# Substitutions in a minibinder against a Clostridium zinc ribbon protein

Target, a zinc ribbon domain-containing protein from Clostridium (possibly one domain of it): MFCKACGKEVGDEDSFCKYCGKQLKEVEKDYTISYKILWYDMCYFGNREKIKEKGSFISTIKVSSMNKLDASSKAMYKIKEIYNDIYSNYHWREWNYIIMCIY

Starting binder, 89 residues: MENFDPKDPDDVARVIARVDADDPASQDRMFEFLMSQAGVRLTRRALRHWRFESKVLRRDARRMGMSDDQTREALVLLGLQLVGEFAAQ

Predicted complex (target, then binder):
Amino acid sequence: MFCKACGKEVGDEDSFCKYCGKQLKEVEKDYTISYKILWYDMCYFGNREKIKEKGSFISTIKVSSMNKLDASSKAMYKIKEIYNDIYSNYHWREWNYIIMCIY
Amino acid sequence: MENFDPKDPDDVARVIARVDADDPASQDRMFEFLMSQAGVRLTRRALRHWRFESKVLRRDARRMGMSDDQTREALVLLGLQLVGEFAAQ
């Protein structure tokens, strides 16, 4: 097989390119993702809408994944699953998330 | 780079390497690049939204003690997130 980063021929069993160090095999690793939740409690009065309260907090989630990008995707789905479920009973609460760190 | 695939870790890593954690202009150019590669129209509203969110992220990164590498990663992930949101509008 050939390394995509440097183009040199490498062994099919190699985990890393011996010439440039690029990872050749994806290996599952445990990632910890630190993320921020932002939430807004809306006050609806007639046809008016106003933020009654807002806040944010940092939390973490662990995923097993082949790389950081895949880990962020898995984290996104899990974060949405958790907070859609929690906040679905709060019709007045809007929320969003931001990935901060992957380590 | 002409053939950016947001699902390819190598392409994303190259974008991260181009971003300067201390230069908002480089971060804005990265966001414009991601929008262009996704075929999403870069409106003034989208650019204002990106500038606001990235400023908040930079502030949070400093408060959390994030490294420059971590900050660049977070900014690119934020850009990809917003591009996806704007593409769905």
């Amino acid at each position: 097989m050939f390394c995509k980063a440097c183009g040199k021929e490498v062994g099919d069993e190699d985990s890393f390119c011996k010439y440039c160090g690029k990872q050749l095999k994806e290996v599952e690793k445990d990632y910890t993702i630190s993320y921020k939740i932002l939430w807004y409690d809306m006050c609806y009065f007639g046809n008016r809408e106003k933020i009654k309260e807002k806040g944010s907090f940092i939390s973490t989630i662990k995923v097993s994944s082949m790389n950081k990008l895949d880990a962020s995707s898995k984290a996104m789905y899990k974060i949405k699953e958790i907070y859609n479920d929690i906040y679905s009973n709060y019709h007045w609460r809007e929320w969003n998330y931001i990935i901060m760190c992957i380590y | 780079m002409e053939n950016f695939d947001p699902k390819d870790p190598d392409d994303v890593a190259r974008v991260i390497a181009r971003v300067d954690a201390d230069d908002p202009a480089s971060q804005d150019r990265m966001f414009e690049f991601l929008m262009s590669q996704a075929g999403v129209r870069l409106t003034r509203r989208a650019l204002r939204h990106w500038r606001f969110e990235s400023k908040v992220l930079r502030r949070d990164a400093r408060r959390m003690g994030m490294s420059d590498d971590q900050t660049r990663e977070a900014l690119v992930l934020l850009g990809l997130q917003l591009v996806g949101e704007f593409a769905a509008q």

The site spans several target strands and a neighbouring helix. Binder helices 3 and 4 and their connecting loop cover the strand residues Lys36 and Tyr97 to Cys101, while helices 1 and 4 meet the target helix at Lys68, Leu69 and Ser72.

All structures and outcomes here come from computer prediction, not from measurement. Each design is made from, and compared with, the best so far, called the parent.

## 1. Lys7His

Lys7His is predicted to leave binding essentially unchanged. Both side chains only graze target Leu69 from a binder loop, and the starting design remains the parent.

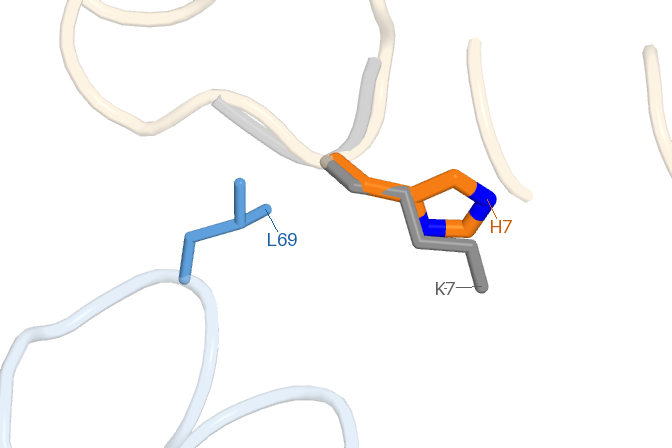
Lys7His near target Leu69, with the old side chain gray, the new one orange and the target's residues blue. In every panel, a dashed line is a polar contact in that particular model; the text follows the consensus of the predictions, so the two can differ.

## 2. His49Arg/Met66Leu

His49Arg/Met66Leu is predicted to strengthen binding greatly. On helix 3, His49 has no stable partner, whereas the longer Arg49 hydrogen-bonds to target Tyr40. Leu66 keeps methionine's hydrophobic contacts with target Met100 and Cys101. Binder Arg45 also gains a salt bridge to target Glu94, and binder Phe52 settles against target Tyr40 and Ile51. Broader engagement of helix 3 probably explains the gain, and this design becomes the parent.

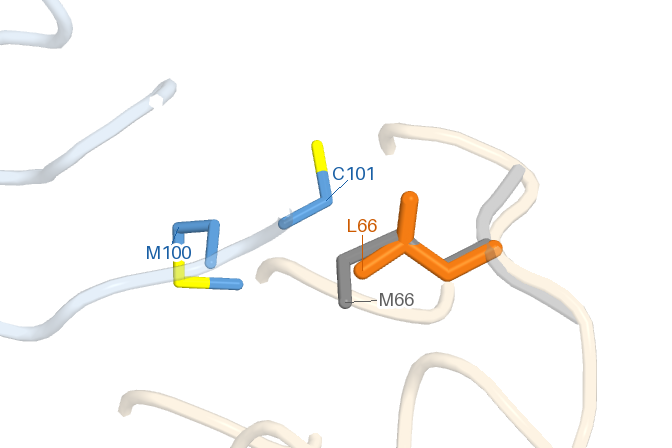
Met66Leu with target Met100 and Cys101, the old binder superposed on the new pose.

## 3. Lys7Asn/Leu66Met

With Lys7Asn/Leu66Met, the modelled interface is about as good as the parent's. Asn7 remains peripheral, and Met66 still lies against target Met100 and Cys101. Since restoring methionine costs little, Arg49 is the likelier source of the previous gain. Neither substitution is kept.

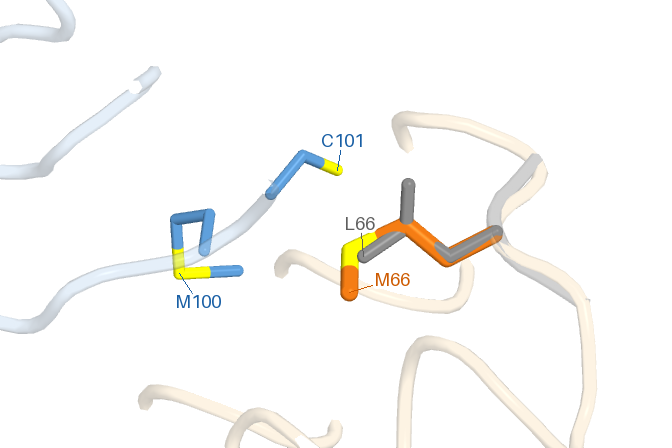
Leu66Met beside target Met100 and Cys101.

## 4. Ala74Leu

The modelled interface deteriorates sharply with Ala74Leu. In the parent, this helix 4 alanine rests against target Met100. With leucine the binder adopts a different pose, in which Leu74 only brushes target Lys36, Leu38 and Ile98. The original position probably lacks room for a larger side chain, and alanine stays.

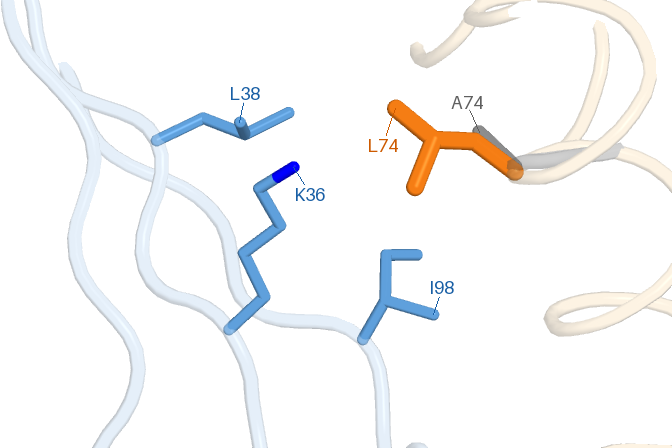
Ala74Leu with target Lys36, Leu38 and Ile98, the old binder superposed on the new pose.

## 5. Val56Leu/Ala74Val

Val56Leu/Ala74Val is expected to be a far weaker binder, and its placement on the target is unreliable. The parent's Val56, on helix 3, fits against target Lys36, Leu38 and Ile98, and its Ala74 against Met100. Both substitutions add bulk. Crowding at 74 would agree with the previous design, but the two effects cannot be separated, and both substitutions are dropped.

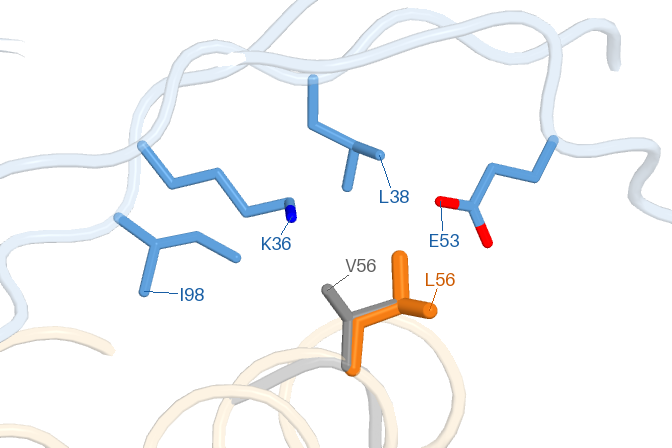
Val56Leu, overlaid on the parent's pose, with target Lys36, Leu38, Glu53 and Ile98.

## 6. Pro6Ala/Leu77Met

The predicted effect of Pro6Ala/Leu77Met is neutral. Loop position 6 stays at the fringe of target Leu69, while position 77 on helix 4 trades target Ser72 for Leu69. Binder Arg49 moves its hydrogen bond from target Tyr40 to Asn96, suggesting that it has more than one workable partner. The parent stands.

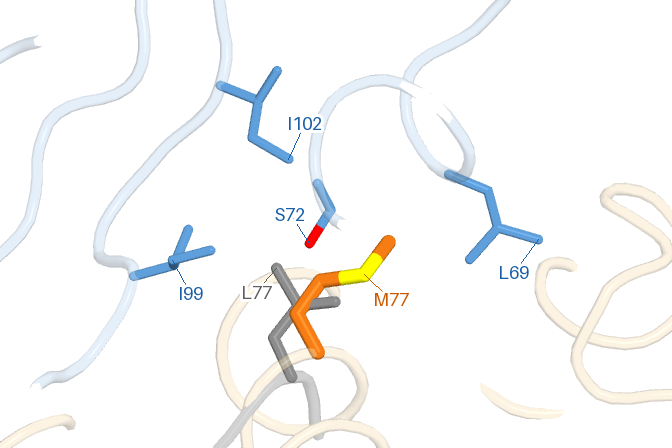
Leu77Met among target Leu69, Ser72, Ile99 and Ile102.

## 7. Ala46Gln/Glu85Gln

Ala46Gln/Glu85Gln is expected to help binding. Position 46 on helix 3 has no lasting target contact with either residue. On helix 4, Gln85 forms a hydrogen bond to target Asn96 that glutamate lacks, plausibly because an amide can donate as well as accept. Binder Arg49 takes over the salt bridge to target Glu94 from Arg45, which now bonds to the backbone of target His91. Neither substitution is tested alone, and both enter the new parent.

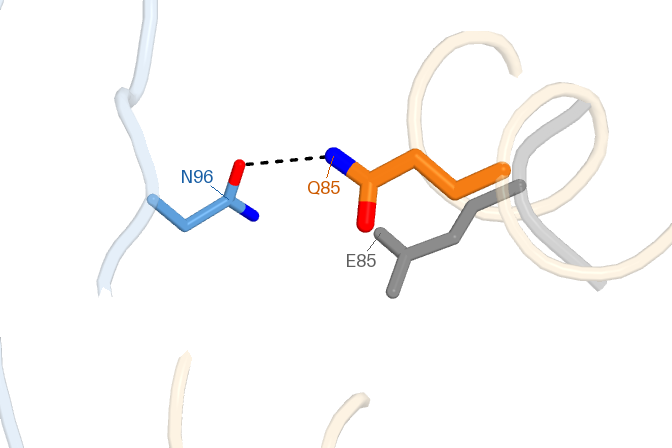
Glu85Gln beside target Asn96.

## 8. Arg49Asn/Asp60Ser

Arg49Asn/Asp60Ser is predicted to weaken binding severely, leaving no dependable pose. In the parent, Arg49 bonds to target Tyr40 and Glu94, while Asp60 forms a salt bridge with target Lys36 and touches Met100. Shorter, neutral residues at both helix 3 positions probably remove too much anchoring at once. The pair is discarded.

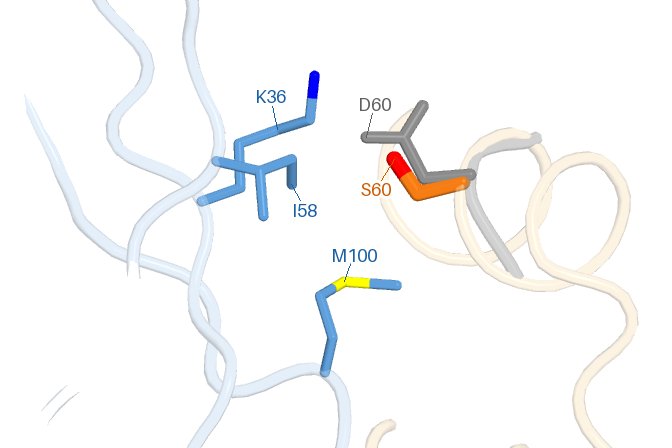
Asp60Ser, overlaid on the parent's pose, with target Lys36, Ile58 and Met100.

## 9. Arg48Tyr/Leu57Met

For Arg48Tyr/Leu57Met, the predicted effect is strongly negative. Arg48 pairs with target Glu49, but the uncharged Tyr48 finds no steady partner. Leu57 spans target Ile98 and Met100, whereas Met57 retains only Met100. The pose shifts, and binder Arg45 loses target Met42, Glu49 and His91. Either helix 3 substitution could be responsible, and neither is kept.

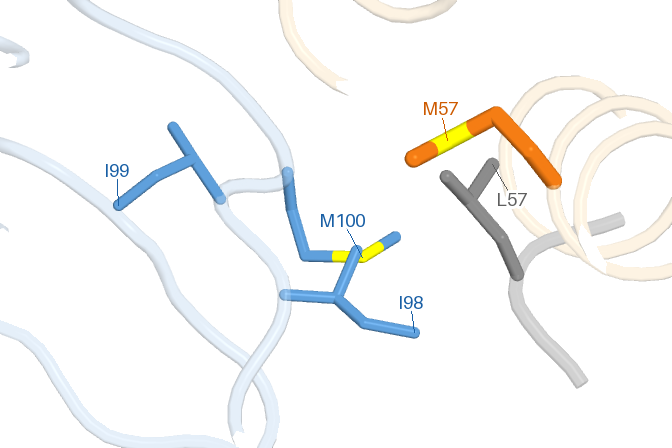
Leu57Met with target Ile98, Ile99 and Met100.

## 10. Arg45His/Glu73Tyr

Arg45His/Glu73Tyr is expected neither to help nor to hurt. His45 keeps the contact with target Met42 and replaces a salt bridge to Glu49 with a hydrogen bond. On helix 4, Tyr73 gives up a salt bridge to target Lys68, but lies against that residue and bonds to the backbone of Leu69. The new contacts may compensate for the lost charge pairs. The parent is unchanged.

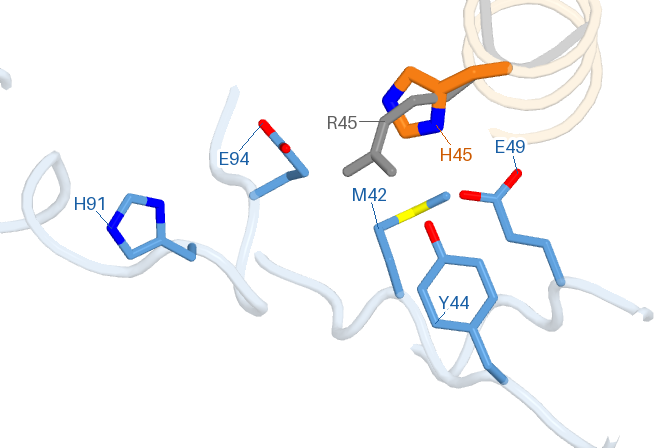
Arg45His with target Met42, Tyr44, Glu49, His91 and Glu94.

## 11. Lys7Arg/Leu57Phe

Lys7Arg/Leu57Phe is expected to hurt binding considerably. Arg7 remains marginal to target Leu69. Phe57, like Met57, keeps target Met100 but loses Ile98, and binder Arg45 again loses target Met42, Glu49 and His91. The tolerance of position 7 in earlier designs makes position 57 the likelier cause. Both substitutions are dropped.

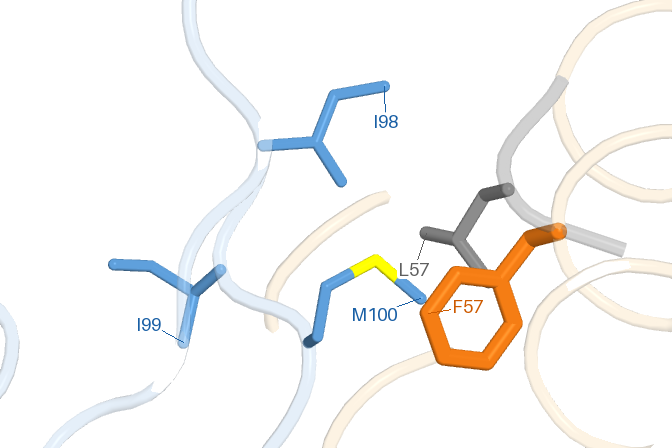
Leu57Phe with target Ile98, Ile99 and Met100.

## 12. Arg48Lys/Arg49Gln

Arg48Lys/Arg49Gln makes little difference to predicted binding. Lys48 stays against target Glu49, now bonding to its backbone, and also touches Ile51. Gln49 preserves the hydrogen bond to target Tyr40 but loses Glu94. The two salt bridges thus appear dispensable when long polar side chains maintain contact. The parent retains both arginines.

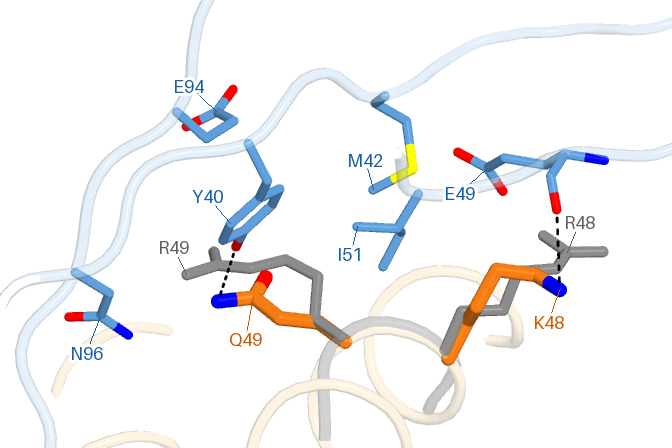
Arg48Lys and Arg49Gln with target Tyr40, Met42, Glu49, Ile51, Glu94 and Asn96.

## 13. Glu53Ile

The modelled interface improves with Glu53Ile. On helix 3, the binder's glutamate hydrogen-bonds to target Tyr40 and Asn96. Isoleucine gives up those bonds but still lies against both residues and adds target Ile98. A nonpolar side chain probably suits this largely hydrophobic patch better than a carboxylate, which is costly to bury. Binder Arg49 meanwhile loses its bond to target Tyr40 and gains a salt bridge to Glu49. This design becomes the parent.

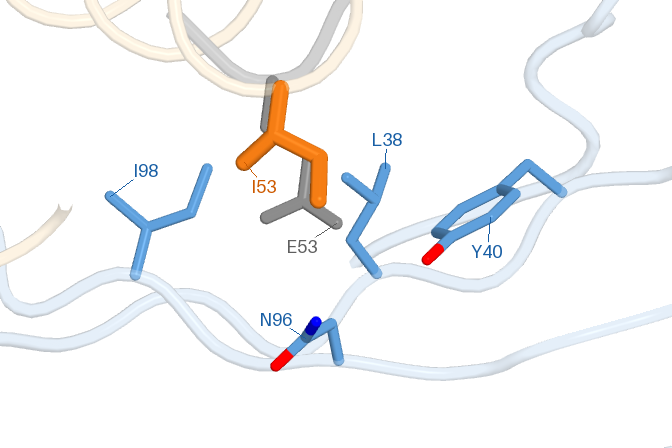
Glu53Ile among target Leu38, Tyr40, Asn96 and Ile98.

## 14. Phe52Asn/Gln85Asn

Phe52Asn/Gln85Asn is expected to be a weaker binder. The Phe52 ring covers target Tyr40, Ile51 and Glu53, while the smaller Asn52 reaches only Ile51. Asn85, one carbon shorter than glutamine, loses the hydrogen bond to target Asn96. Binder Arg48 also loses its salt bridge to target Glu49. Reduced reach at either substituted position could explain the result, and the parent is retained.

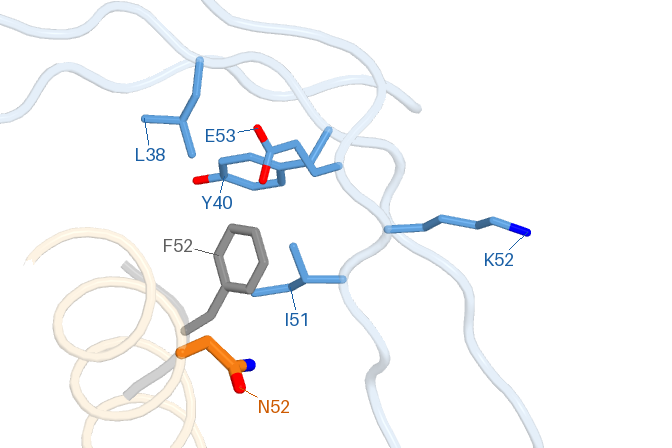
Phe52Asn with target Leu38, Tyr40, Ile51, Lys52 and Glu53.

## 15. Arg48Ile/Leu57Glu

Arg48Ile/Leu57Glu is predicted to weaken binding. Ile48 touches target Ile51 in place of Glu49, with which it cannot form a salt bridge. Glu57 brings a charge next to the nonpolar target Ile98 and loses Met100, as does binder Leu66. Both substitutions plausibly contribute, and neither is carried forward.

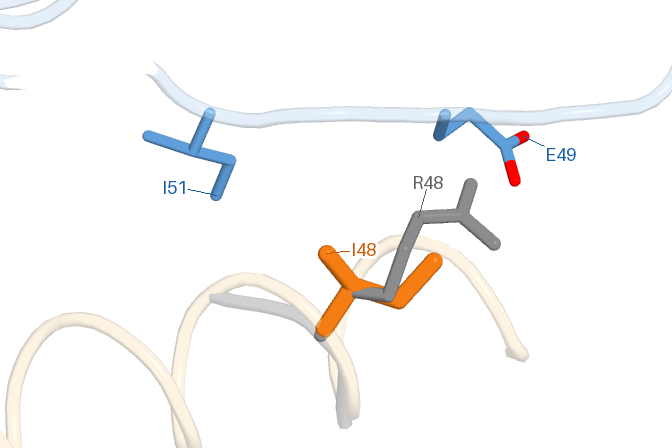
Arg48Ile with target Glu49 and Ile51.

## 16. Gln70Met/Leu78Met

With Gln70Met/Leu78Met, predicted binding stays level. Both helix 4 positions scarcely reach the target in the parent. Met70 now meets target Cys101 and Met78 meets Ile98, but the contacts do not explain why this brings no benefit. Neither methionine is kept.

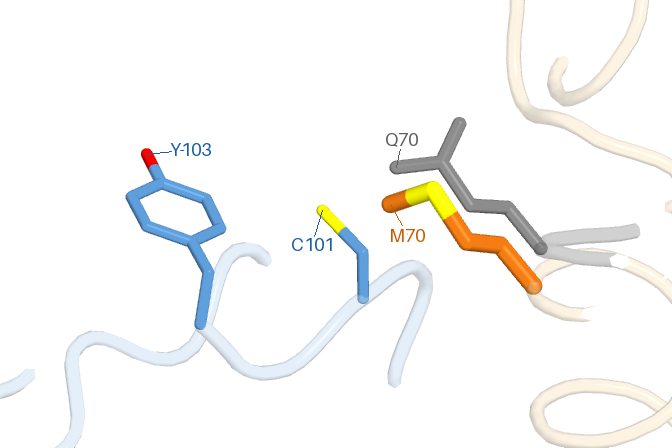
Gln70Met with target Cys101 and Tyr103.

## 17. Leu57Tyr

Leu57Tyr leaves the modelled interface on a par with the parent's. Tyrosine keeps both target Ile98 and Met100 and adds a hydrogen bond to the Met100 backbone. Binder Asp60, Leu66 and Ala74 lose contact with Met100, which may offset that bond. Unlike methionine, phenylalanine and glutamate, tyrosine spans both target residues, suggesting that this matters more than size. Leucine stays.

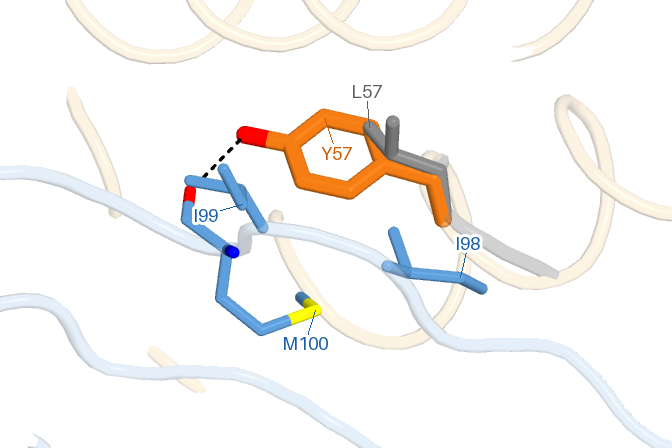
Leu57Tyr with target Ile98, Ile99 and Met100.

## 18. Pro9Leu/Phe52His

No appreciable change in binding is predicted for Pro9Leu/Phe52His. On helix 1, Leu9 keeps target Leu69 and adds Asn67. His52 preserves phenylalanine's contacts with target Tyr40, Ile51 and Glu53, so a more polar ring appears to serve where asparagine falls short. The parent stands.

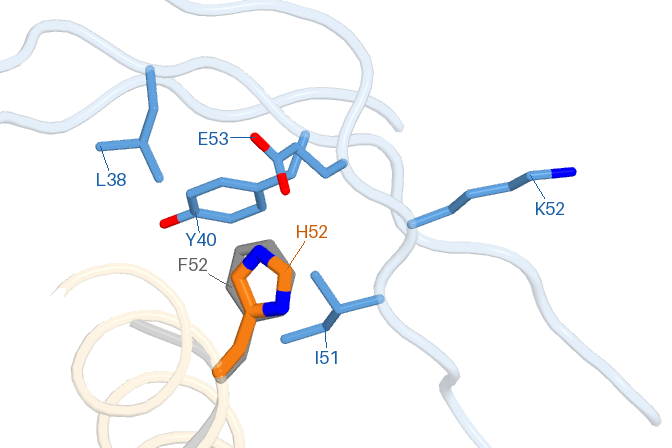
Phe52His with target Leu38, Tyr40, Ile51, Lys52 and Glu53.

## What the target wants from a binder

The best design overall is design 13, carrying Ala46Gln/His49Arg/Glu53Ile/Met66Leu/Glu85Gln. Its interface is modelled with confidence, and it is predicted to bind far more strongly than the starting design.

Final binder: MENFDPKDPDDVARVIARVDADDPASQDRMFEFLMSQAGVRLTRRQLRRWRFISKVLRRDARRMGLSDDQTREALVLLGLQLVGQFAAQ

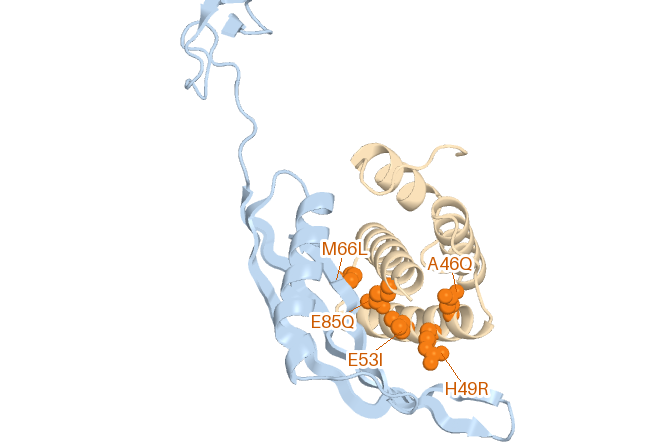
The final complex, with the target pale blue, the binder pale orange and the side chains that differ from the start as orange spheres.

The predictions favor a closely fitted hydrophobic core over target Leu38, Tyr40, Ile98 and Met100. The binder supplies it with a ring at 52, isoleucine rather than glutamate at 53, valine at 56, leucine or methionine at 66, and a small alanine at 74. Position 57 does best with leucine or tyrosine, which touch both target Ile98 and Met100.

Around this core, the predictions favor polar side chains with enough reach: arginine or lysine at binder position 48 facing target Glu49, and arginine or glutamine at 49. Binder Asp60 pairs with target Lys36 and Gln85 with target Asn96, although neither is tested alone. Binder positions 6, 7, 9, 45, 70, 73, 77 and 78 appear more tolerant.

The clearest change to avoid is added bulk at binder position 74. On the evidence of paired substitutions, the predictions also disfavor losing either hydrophobic contact at 57, losing touch with target Glu49 at 48, and shortening the side chains at 49 and 60 or at 52 and 85.